Nanobody side chains against the toxin YoeB: a study in mixed chemistry

The target is YoeB, a small bacterial toxin that cuts messenger RNA, in a version from the bacterial candidate phyla. The site asks a binder to solve two problems at once. Its middle is greasy and aromatic, which rewards close packing by nonpolar side chains. Its surroundings are crowded with charge, mostly positive on one side, with acidic residues on another. A side chain that suits the middle may be useless a few ångströms away. The binder is a nanobody, which meets this surface with its three CDR loops and one framework tryptophan. The structures described here are models, and the verdicts on each variant come from computed predictions of the interface, not from measured binding.

Target sequence: MINKIFTSPEVNKYLEKHNLIQYFKKSVQKLKNEQNTGLDFKKREPKSLNIWSFRITKKYRAWCKRENDILKIYLIDDHQ

Starting nanobody sequence: EVQLVESGGGLVQAGGSLRLSCVASGITYQPDVRAWYRQPPGNERDWVATILGDLTFYADSVKGRFTVSRDNAKNTLYLQMNSLEPEDTATYYCWDYSHRIWGQGTLVTVSS

Folding the sequences together gives this model.
Amino acid sequence: MINKIFTSPEVNKYLEKHNLIQYFKKSVQKLKNEQNTGLDFKKREPKSLNIWSFRITKKYRAWCKRENDILKIYLIDDHQ
Amino acid sequence: EVQLVESGGGLVQAGGSLRLSCVASGITYQPDVRAWYRQPPGNERDWVATILGDLTFYADSVKGRFTVSRDNAKNTLYLQMNSLEPEDTATYYCWDYSHRIWGQGTLVTVSS
């Protein structure tokens, strides 16, 4: 269960520049409510690093490190 | 389309150093999540290192000896390998998490 989300200043700037703030907040609310349908919330290899990703929109994805119930967001990318 | 090309491999004596490069094409200027893997002869592909923004991660076997760095202007990921051991002999591959593609690999041979 995810209870806290942290973003870096770089991530915040990216979200603002690309008008993604509302979409990001919506995805985060879904994660906190364990309503992960459509988010593609996945743990990436190697599993020991606890690197996860989830969709913000069809085009954009968030990349994060998970520590228990905390997600630390390090990167937003355009995967297409 | 996105393509990855590794270079910098070769033959080096134990204790020596090499720097590998992974040049990405078809990517606009922005941060990526990328990794180095290696495949020793006759063995499975093993994870070596990952970069996530400014955060770096290393397999225990290479910590303190290998360093990942990045030049965003050149779309290039580097792997600096110091204090090389014969066990580091492998084909080294670059992996892009976002586009899920591998490079062709560059061979590193460490002689005793």

On the target, Leu49, Ile51, Trp63, Tyr74 and Leu75 form the nonpolar middle. Lys42, Arg44, Arg61 and Lys65 supply positive charge, and Glu45, Asp77 and Asp78 negative charge. In the starting model, the binder's Val33, Leu52, Leu55 and Phe57 pack on the middle, with Trp47 beside them on Pro46 and Leu49. From CDR3, Tyr97 reaches Arg44, Glu45 and Trp63, Ser98 hydrogen-bonds to Asp77, and Arg100 sits near Lys42, Arg44 and Arg61, like charge facing like. This is the first working design.

The first variant carries V33M, in CDR1. It is predicted to bind more weakly. Val33 packs on the target's Trp63 and Leu75, whereas the model with methionine gives no placement firm enough to read contacts from. Methionine is also nonpolar, so the likelier trouble is its longer, more flexible shape. Val33 stays.

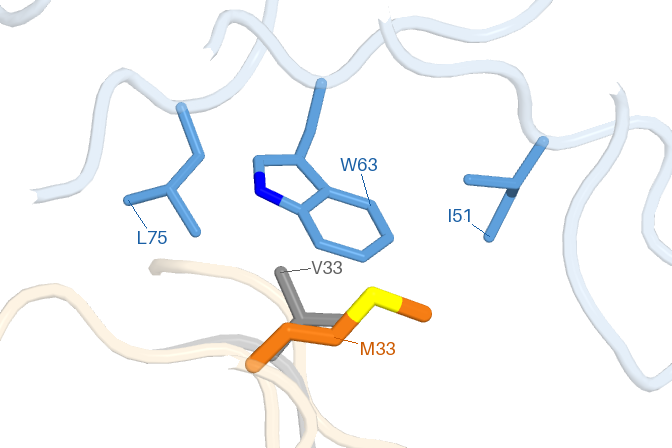
Close-up of V33M, with the old side chain in gray, the new one in orange and the target's Ile51, Trp63 and Leu75 in blue. Here and below, any dashes link polar atoms that lie close in one sampled model; the discussion ignores those that don't recur across predictions.

Next is L52F, in CDR2, and it is computed to be unfavorable. Leu52 packs on the target's Tyr74 and Leu75; the phenylalanine version has no dependable pose. Greasiness is kept, so the extra bulk of the ring may be what this spot cannot take. The working design keeps leucine.

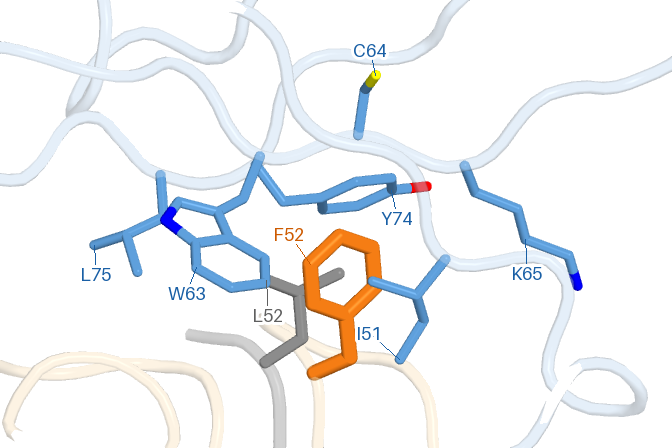
Close-up of L52F with the target's Ile51, Trp63, Cys64, Lys65, Tyr74 and Leu75.

F57V, at the far end of CDR2, is predicted to be harmful. Phe57 covers the target's Leu49, Ile51 and Lys65, a wide stretch for one side chain. Valine is nonpolar but much smaller, and probably cannot cover the same area, though its uncertain model shows no contacts to confirm this. Phenylalanine is retained.

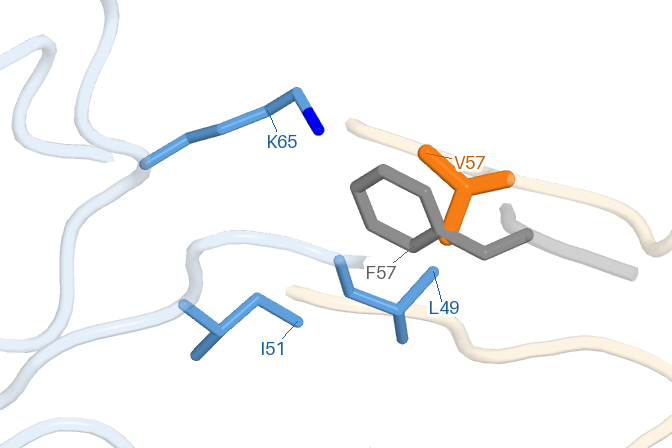
Close-up of F57V with the target's Leu49, Ile51 and Lys65.

The variant L55W, also in CDR2, is predicted to bind more weakly. Leu55 packs on the target's Tyr74. Tryptophan could in principle stack on that ring, but the prediction does not settle on an arrangement, perhaps because so large a side chain is hard to fit here. Leu55 remains in place.

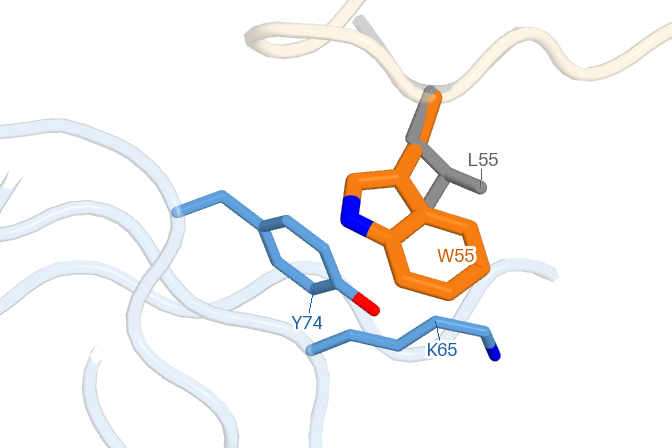
Close-up of L55W, laid onto the earlier design's pose, with the target's Lys65 and Tyr74.

In CDR3, Y97K is computed to be unfavorable. Tyr97 does two jobs: it packs on the target's Arg44, Glu45 and Trp63, and it hydrogen-bonds to the backbone of Glu45. Lysine gives up the aromatic ring and brings positive charge close to Arg44, a plausible reason for the loss, although its own contacts cannot be read with confidence. The tyrosine is kept.

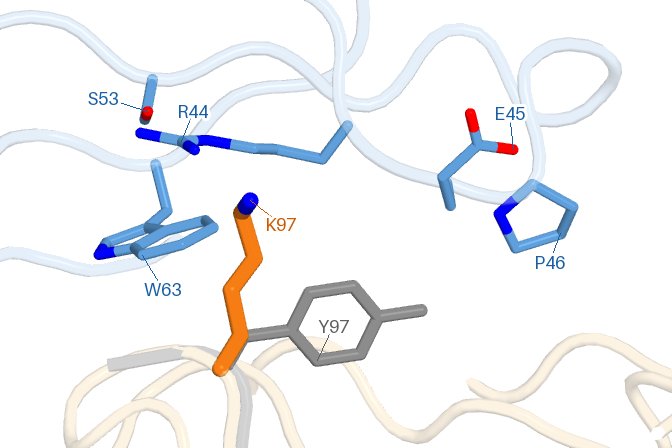
Close-up of Y97K, laid onto the earlier design's pose, with the target's Arg44, Glu45, Pro46, Ser53 and Trp63.

L52N returns to the middle of CDR2, and it is predicted to be harmful. The leucine it replaces lies against the target's Tyr74 and Leu75. Asparagine is polar, a poor match for a nonpolar surface, and no trustworthy pose emerges for it. Leu52 stays.

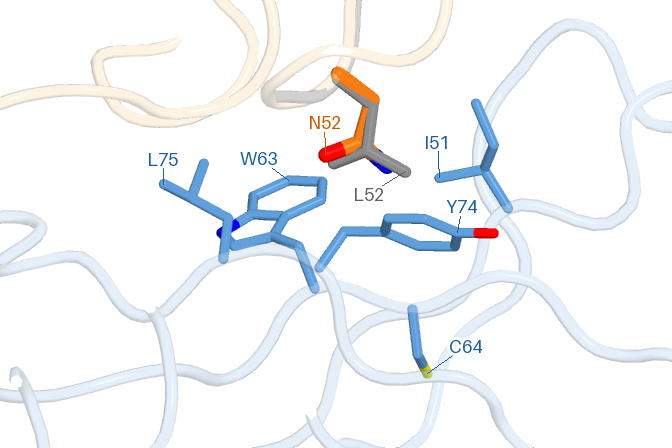
Close-up of L52N, laid onto the earlier design's pose, with the target's Ile51, Trp63, Cys64, Tyr74 and Leu75.

With S98N, in CDR3, the variant is predicted to bind more weakly. Ser98 hydrogen-bonds to the target's Asp77. Asparagine can also form hydrogen bonds, so lost polarity is not the explanation; its larger size may be, but the model is too unsure to show it. Serine remains.

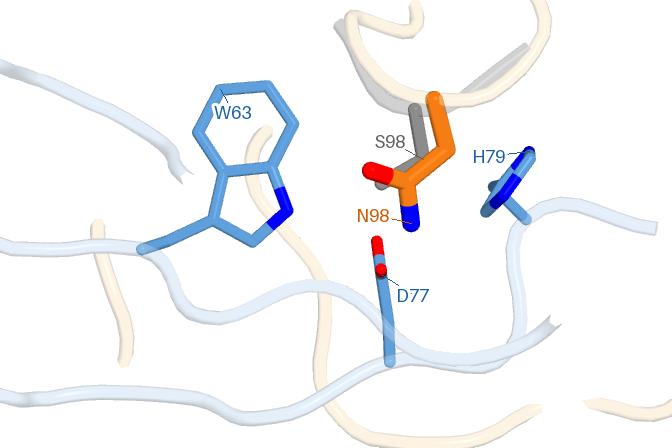
Close-up of S98N, laid onto the earlier design's pose, with the target's Trp63, Asp77 and His79.

One residue along, H99R is computed to be favorable. His99 only grazes the target's Asp78, and Arg99 does little more, touching Asp78 and Gln80 lightly. Arginine's positive charge near an aspartate is a reasonable source of the gain, but contacts this light do not prove it. The mutation is carried forward, and Arg99 is part of the working design from here.

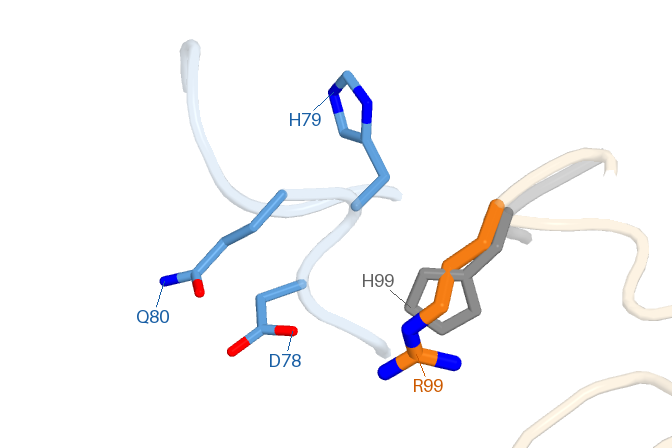
Close-up of H99R with the target's Asp78, His79 and Gln80.

L52S is predicted to bind much more weakly. In the current model Leu52 packs on the target's Ile51, Tyr74 and Leu75. Serine is both small and polar, so it can offer little to those nonpolar neighbors, and its placement is unreliable. Leucine holds the position.

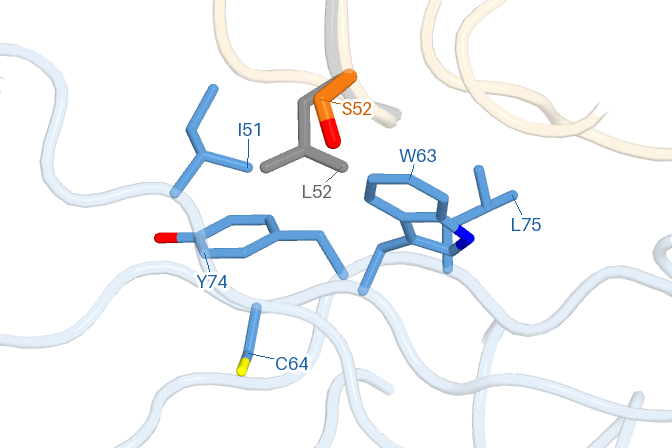
Close-up of L52S, laid onto the earlier design's pose, with the target's Ile51, Trp63, Cys64, Tyr74 and Leu75.

F57Y adds only a hydroxyl group to the ring in CDR2, and it is computed to be unfavorable. Here the contacts are clear. Phe57 packs on the target's Leu49, Ile51 and Lys65; Tyr57 keeps Leu49 and Lys65, gains a hydrogen bond to Lys65 and loses Ile51. The new polar contact does not seem to repay the lost nonpolar one. Phe57 is kept.

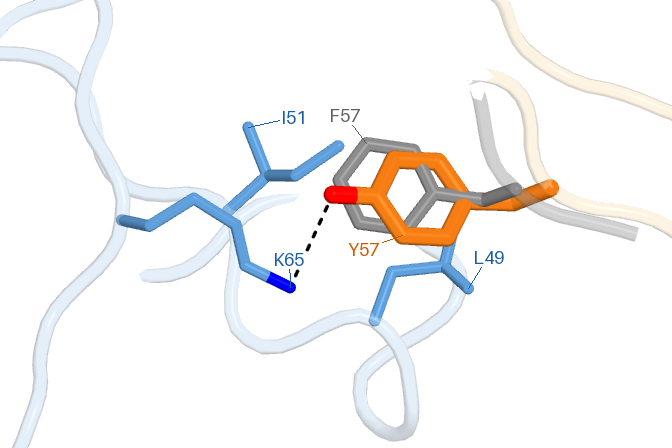
Close-up of F57Y with the target's Leu49, Ile51 and Lys65.

R100I, in CDR3, is predicted to be strongly harmful. Arg100 lies close to the target's Lys42 and Arg44, so removing its charge ought to relieve repulsion. The contacts do not explain the result, since isoleucine has no confident placement; one possibility is that a greasy side chain is poorly suited to such charged surroundings. Arg100 stays for now.

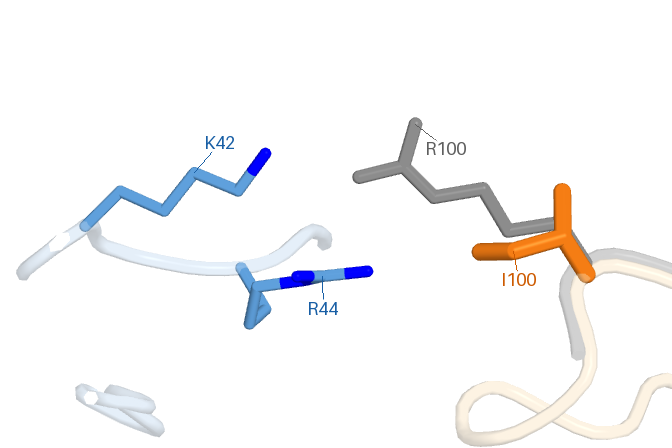
Close-up of R100I, laid onto the earlier design's pose, with the target's Lys42 and Arg44.

G53V, in CDR2, is predicted to bind more tightly. Gly53 has no steady contact with the target, while Val53 packs on Tyr74 and Leu75. Val33 and Leu52 both give up their packing on Leu75 in the new model, so the nonpolar contact is partly redistributed. Even so, a new nonpolar side chain on this surface is a sensible reason for the gain. Val53 joins Arg99 in the working design.

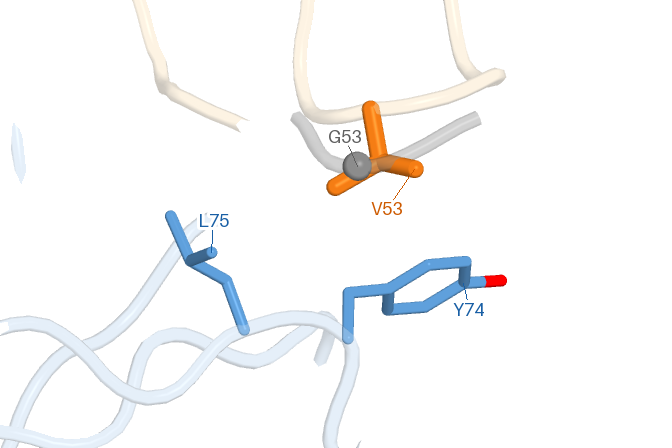
Close-up of G53V with the target's Tyr74 and Leu75.

L52Y is computed to be highly unfavorable. Beside Val53, Leu52 now packs on the target's Ile51 and Tyr74. Tyrosine is larger and carries a polar hydroxyl, either of which could disturb the fit, and the model finds no settled position for it. The leucine is retained.

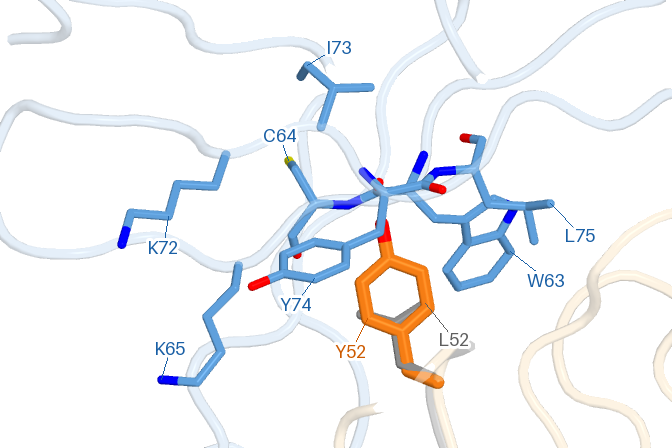
Close-up of L52Y, laid onto the earlier design's pose, with the target's Trp63, Cys64, Lys65, Lys72, Ile73, Tyr74 and Leu75.

R100E reverses the charge at the CDR3 position near the target's Lys42 and Arg44, and it is predicted to be helpful. Where Arg100 faced like charges, Glu100 forms a salt bridge with both residues. The backbone of Ser98 also gains a hydrogen bond to Arg61. Attraction in place of repulsion is the natural inference. Glu100 enters the working design.

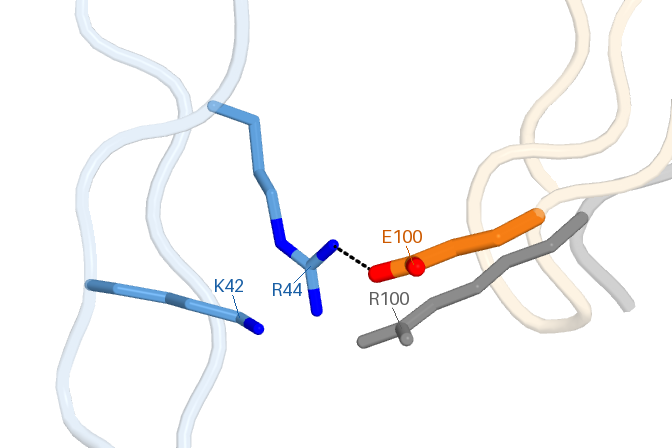
Close-up of R100E with the target's Lys42 and Arg44.

F57Y is now made in the design that carries Arg99, Val53 and Glu100, and it is predicted to be harmless, about level with its parent. The local exchange is the familiar one: packing on the target's Ile51 is lost and a hydrogen bond to Lys65 gained. Elsewhere, Arg99 gains a hydrogen bond to the backbone of Gln80, while the Ser98 backbone loses its bond to Arg61. These gains and losses may roughly cancel. With no improvement, Phe57 is kept.

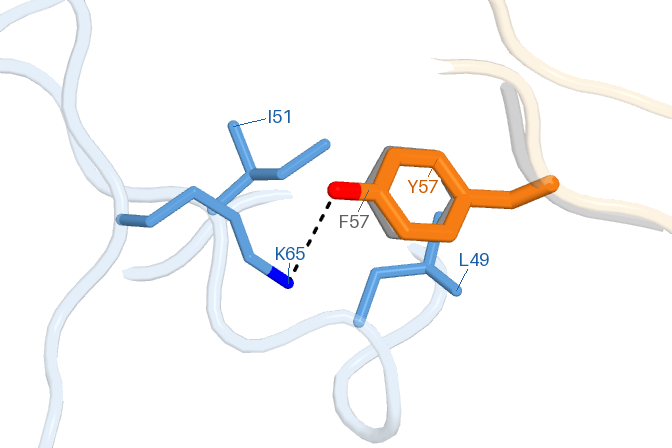
Close-up of F57Y, in the later working design, with the target's Leu49, Ile51 and Lys65.

D32Y, in CDR1, is computed to be favorable. Asp32 just brushes the target's Leu75, and Tyr32 packs on it. Val33 regains its own packing on Leu75, and Arg99 hydrogen-bonds to the backbone of Gln80. An aromatic ring suits a leucine better than a charged carboxylate does, which probably accounts for at least part of the gain. Tyr32 is carried forward.

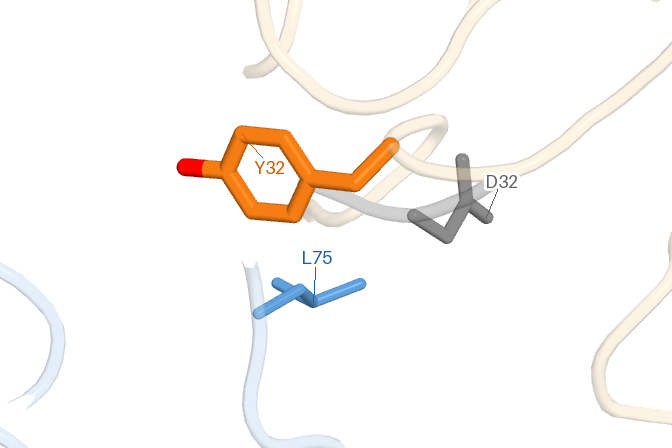
Close-up of D32Y with the target's Leu75.

V33A, beside the new tyrosine, is predicted to bind more weakly. Val33 packs on the target's Trp63 and Leu75; Ala33 loses Trp63 and keeps only a light touch on Leu75. The smaller side chain most likely leaves the nonpolar surface underfilled. Valine stays.

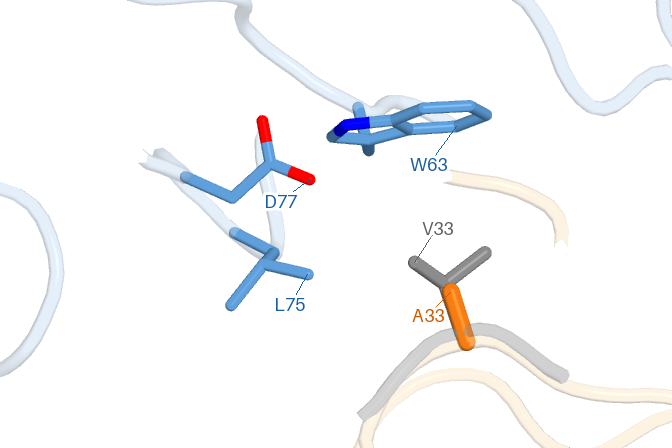
Close-up of V33A with the target's Trp63, Leu75 and Asp77.

L55F is predicted to be harmful, although the new side chain makes more contact than the old. Leu55 packs on the target's Tyr74, and Phe55 packs on both Tyr74 and Lys65. Meanwhile Leu52 loses its packing on Tyr74 and Arg99 its hydrogen bond to the backbone of Gln80. The larger ring may gain its contact at its neighbors' expense. Leu55 is kept.

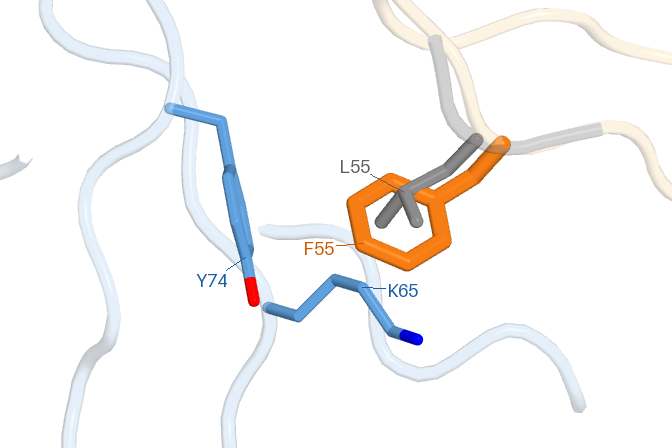
Close-up of L55F with the target's Lys65 and Tyr74.

The best design overall is therefore the starting nanobody with D32Y/G53V/H99R/R100E. It is predicted to bind much more tightly than the start, and its modelled interface is confident.

Final nanobody sequence: EVQLVESGGGLVQAGGSLRLSCVASGITYQPYVRAWYRQPPGNERDWVATILVDLTFYADSVKGRFTVSRDNAKNTLYLQMNSLEPEDTATYYCWDYSREIWGQGTLVTVSS

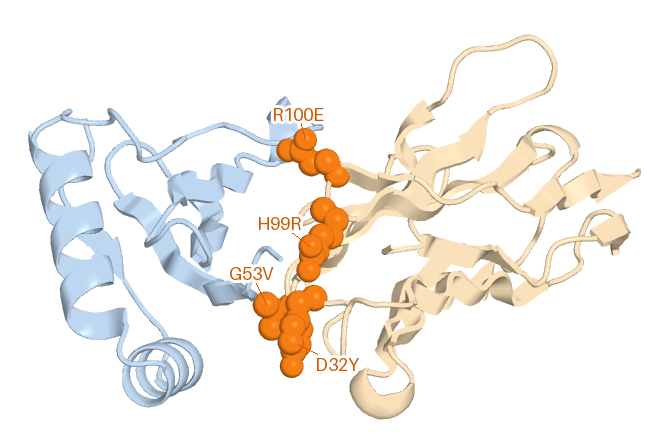
The whole final complex, with the target in pale blue, the binder in pale orange and the side chains that differ from the start as orange spheres.

For this target, the predictions favor a nonpolar core made by CDR1 and CDR2, with polar and charged groups from CDR3 around it. Position 52 wants leucine against Ile51 and Tyr74: phenylalanine, tyrosine, asparagine and serine all fare worse, so both aromatic bulk and small polar groups are best avoided there. Position 33 wants valine, since alanine and methionine both lose ground. Position 55 favors leucine over the larger phenylalanine and tryptophan. Position 57 needs a broad aromatic ring over Leu49 and Lys65; phenylalanine is the safer choice, with tyrosine unfavorable in one setting and neutral in another, and valine unfavorable. Valine at 53 and tyrosine at 32 add useful nonpolar contact around Leu75.

In CDR3, the predictions favor tyrosine at 97, which pairs an aromatic ring with a hydrogen bond to the backbone of Glu45, and serine at 98 near Asp77. Arginine at 99 is favored beside Asp78 and Gln80, though the reason is less certain. At position 100, next to Lys42 and Arg44, glutamate is favored. Arginine there faces like charge, and isoleucine did badly when tried in an earlier version of the design, so removing the repulsion without supplying an opposite charge does not look like enough. Trp47 and Thr50 also pack on Leu49 in the final model, but neither was varied, so how much they matter remains open.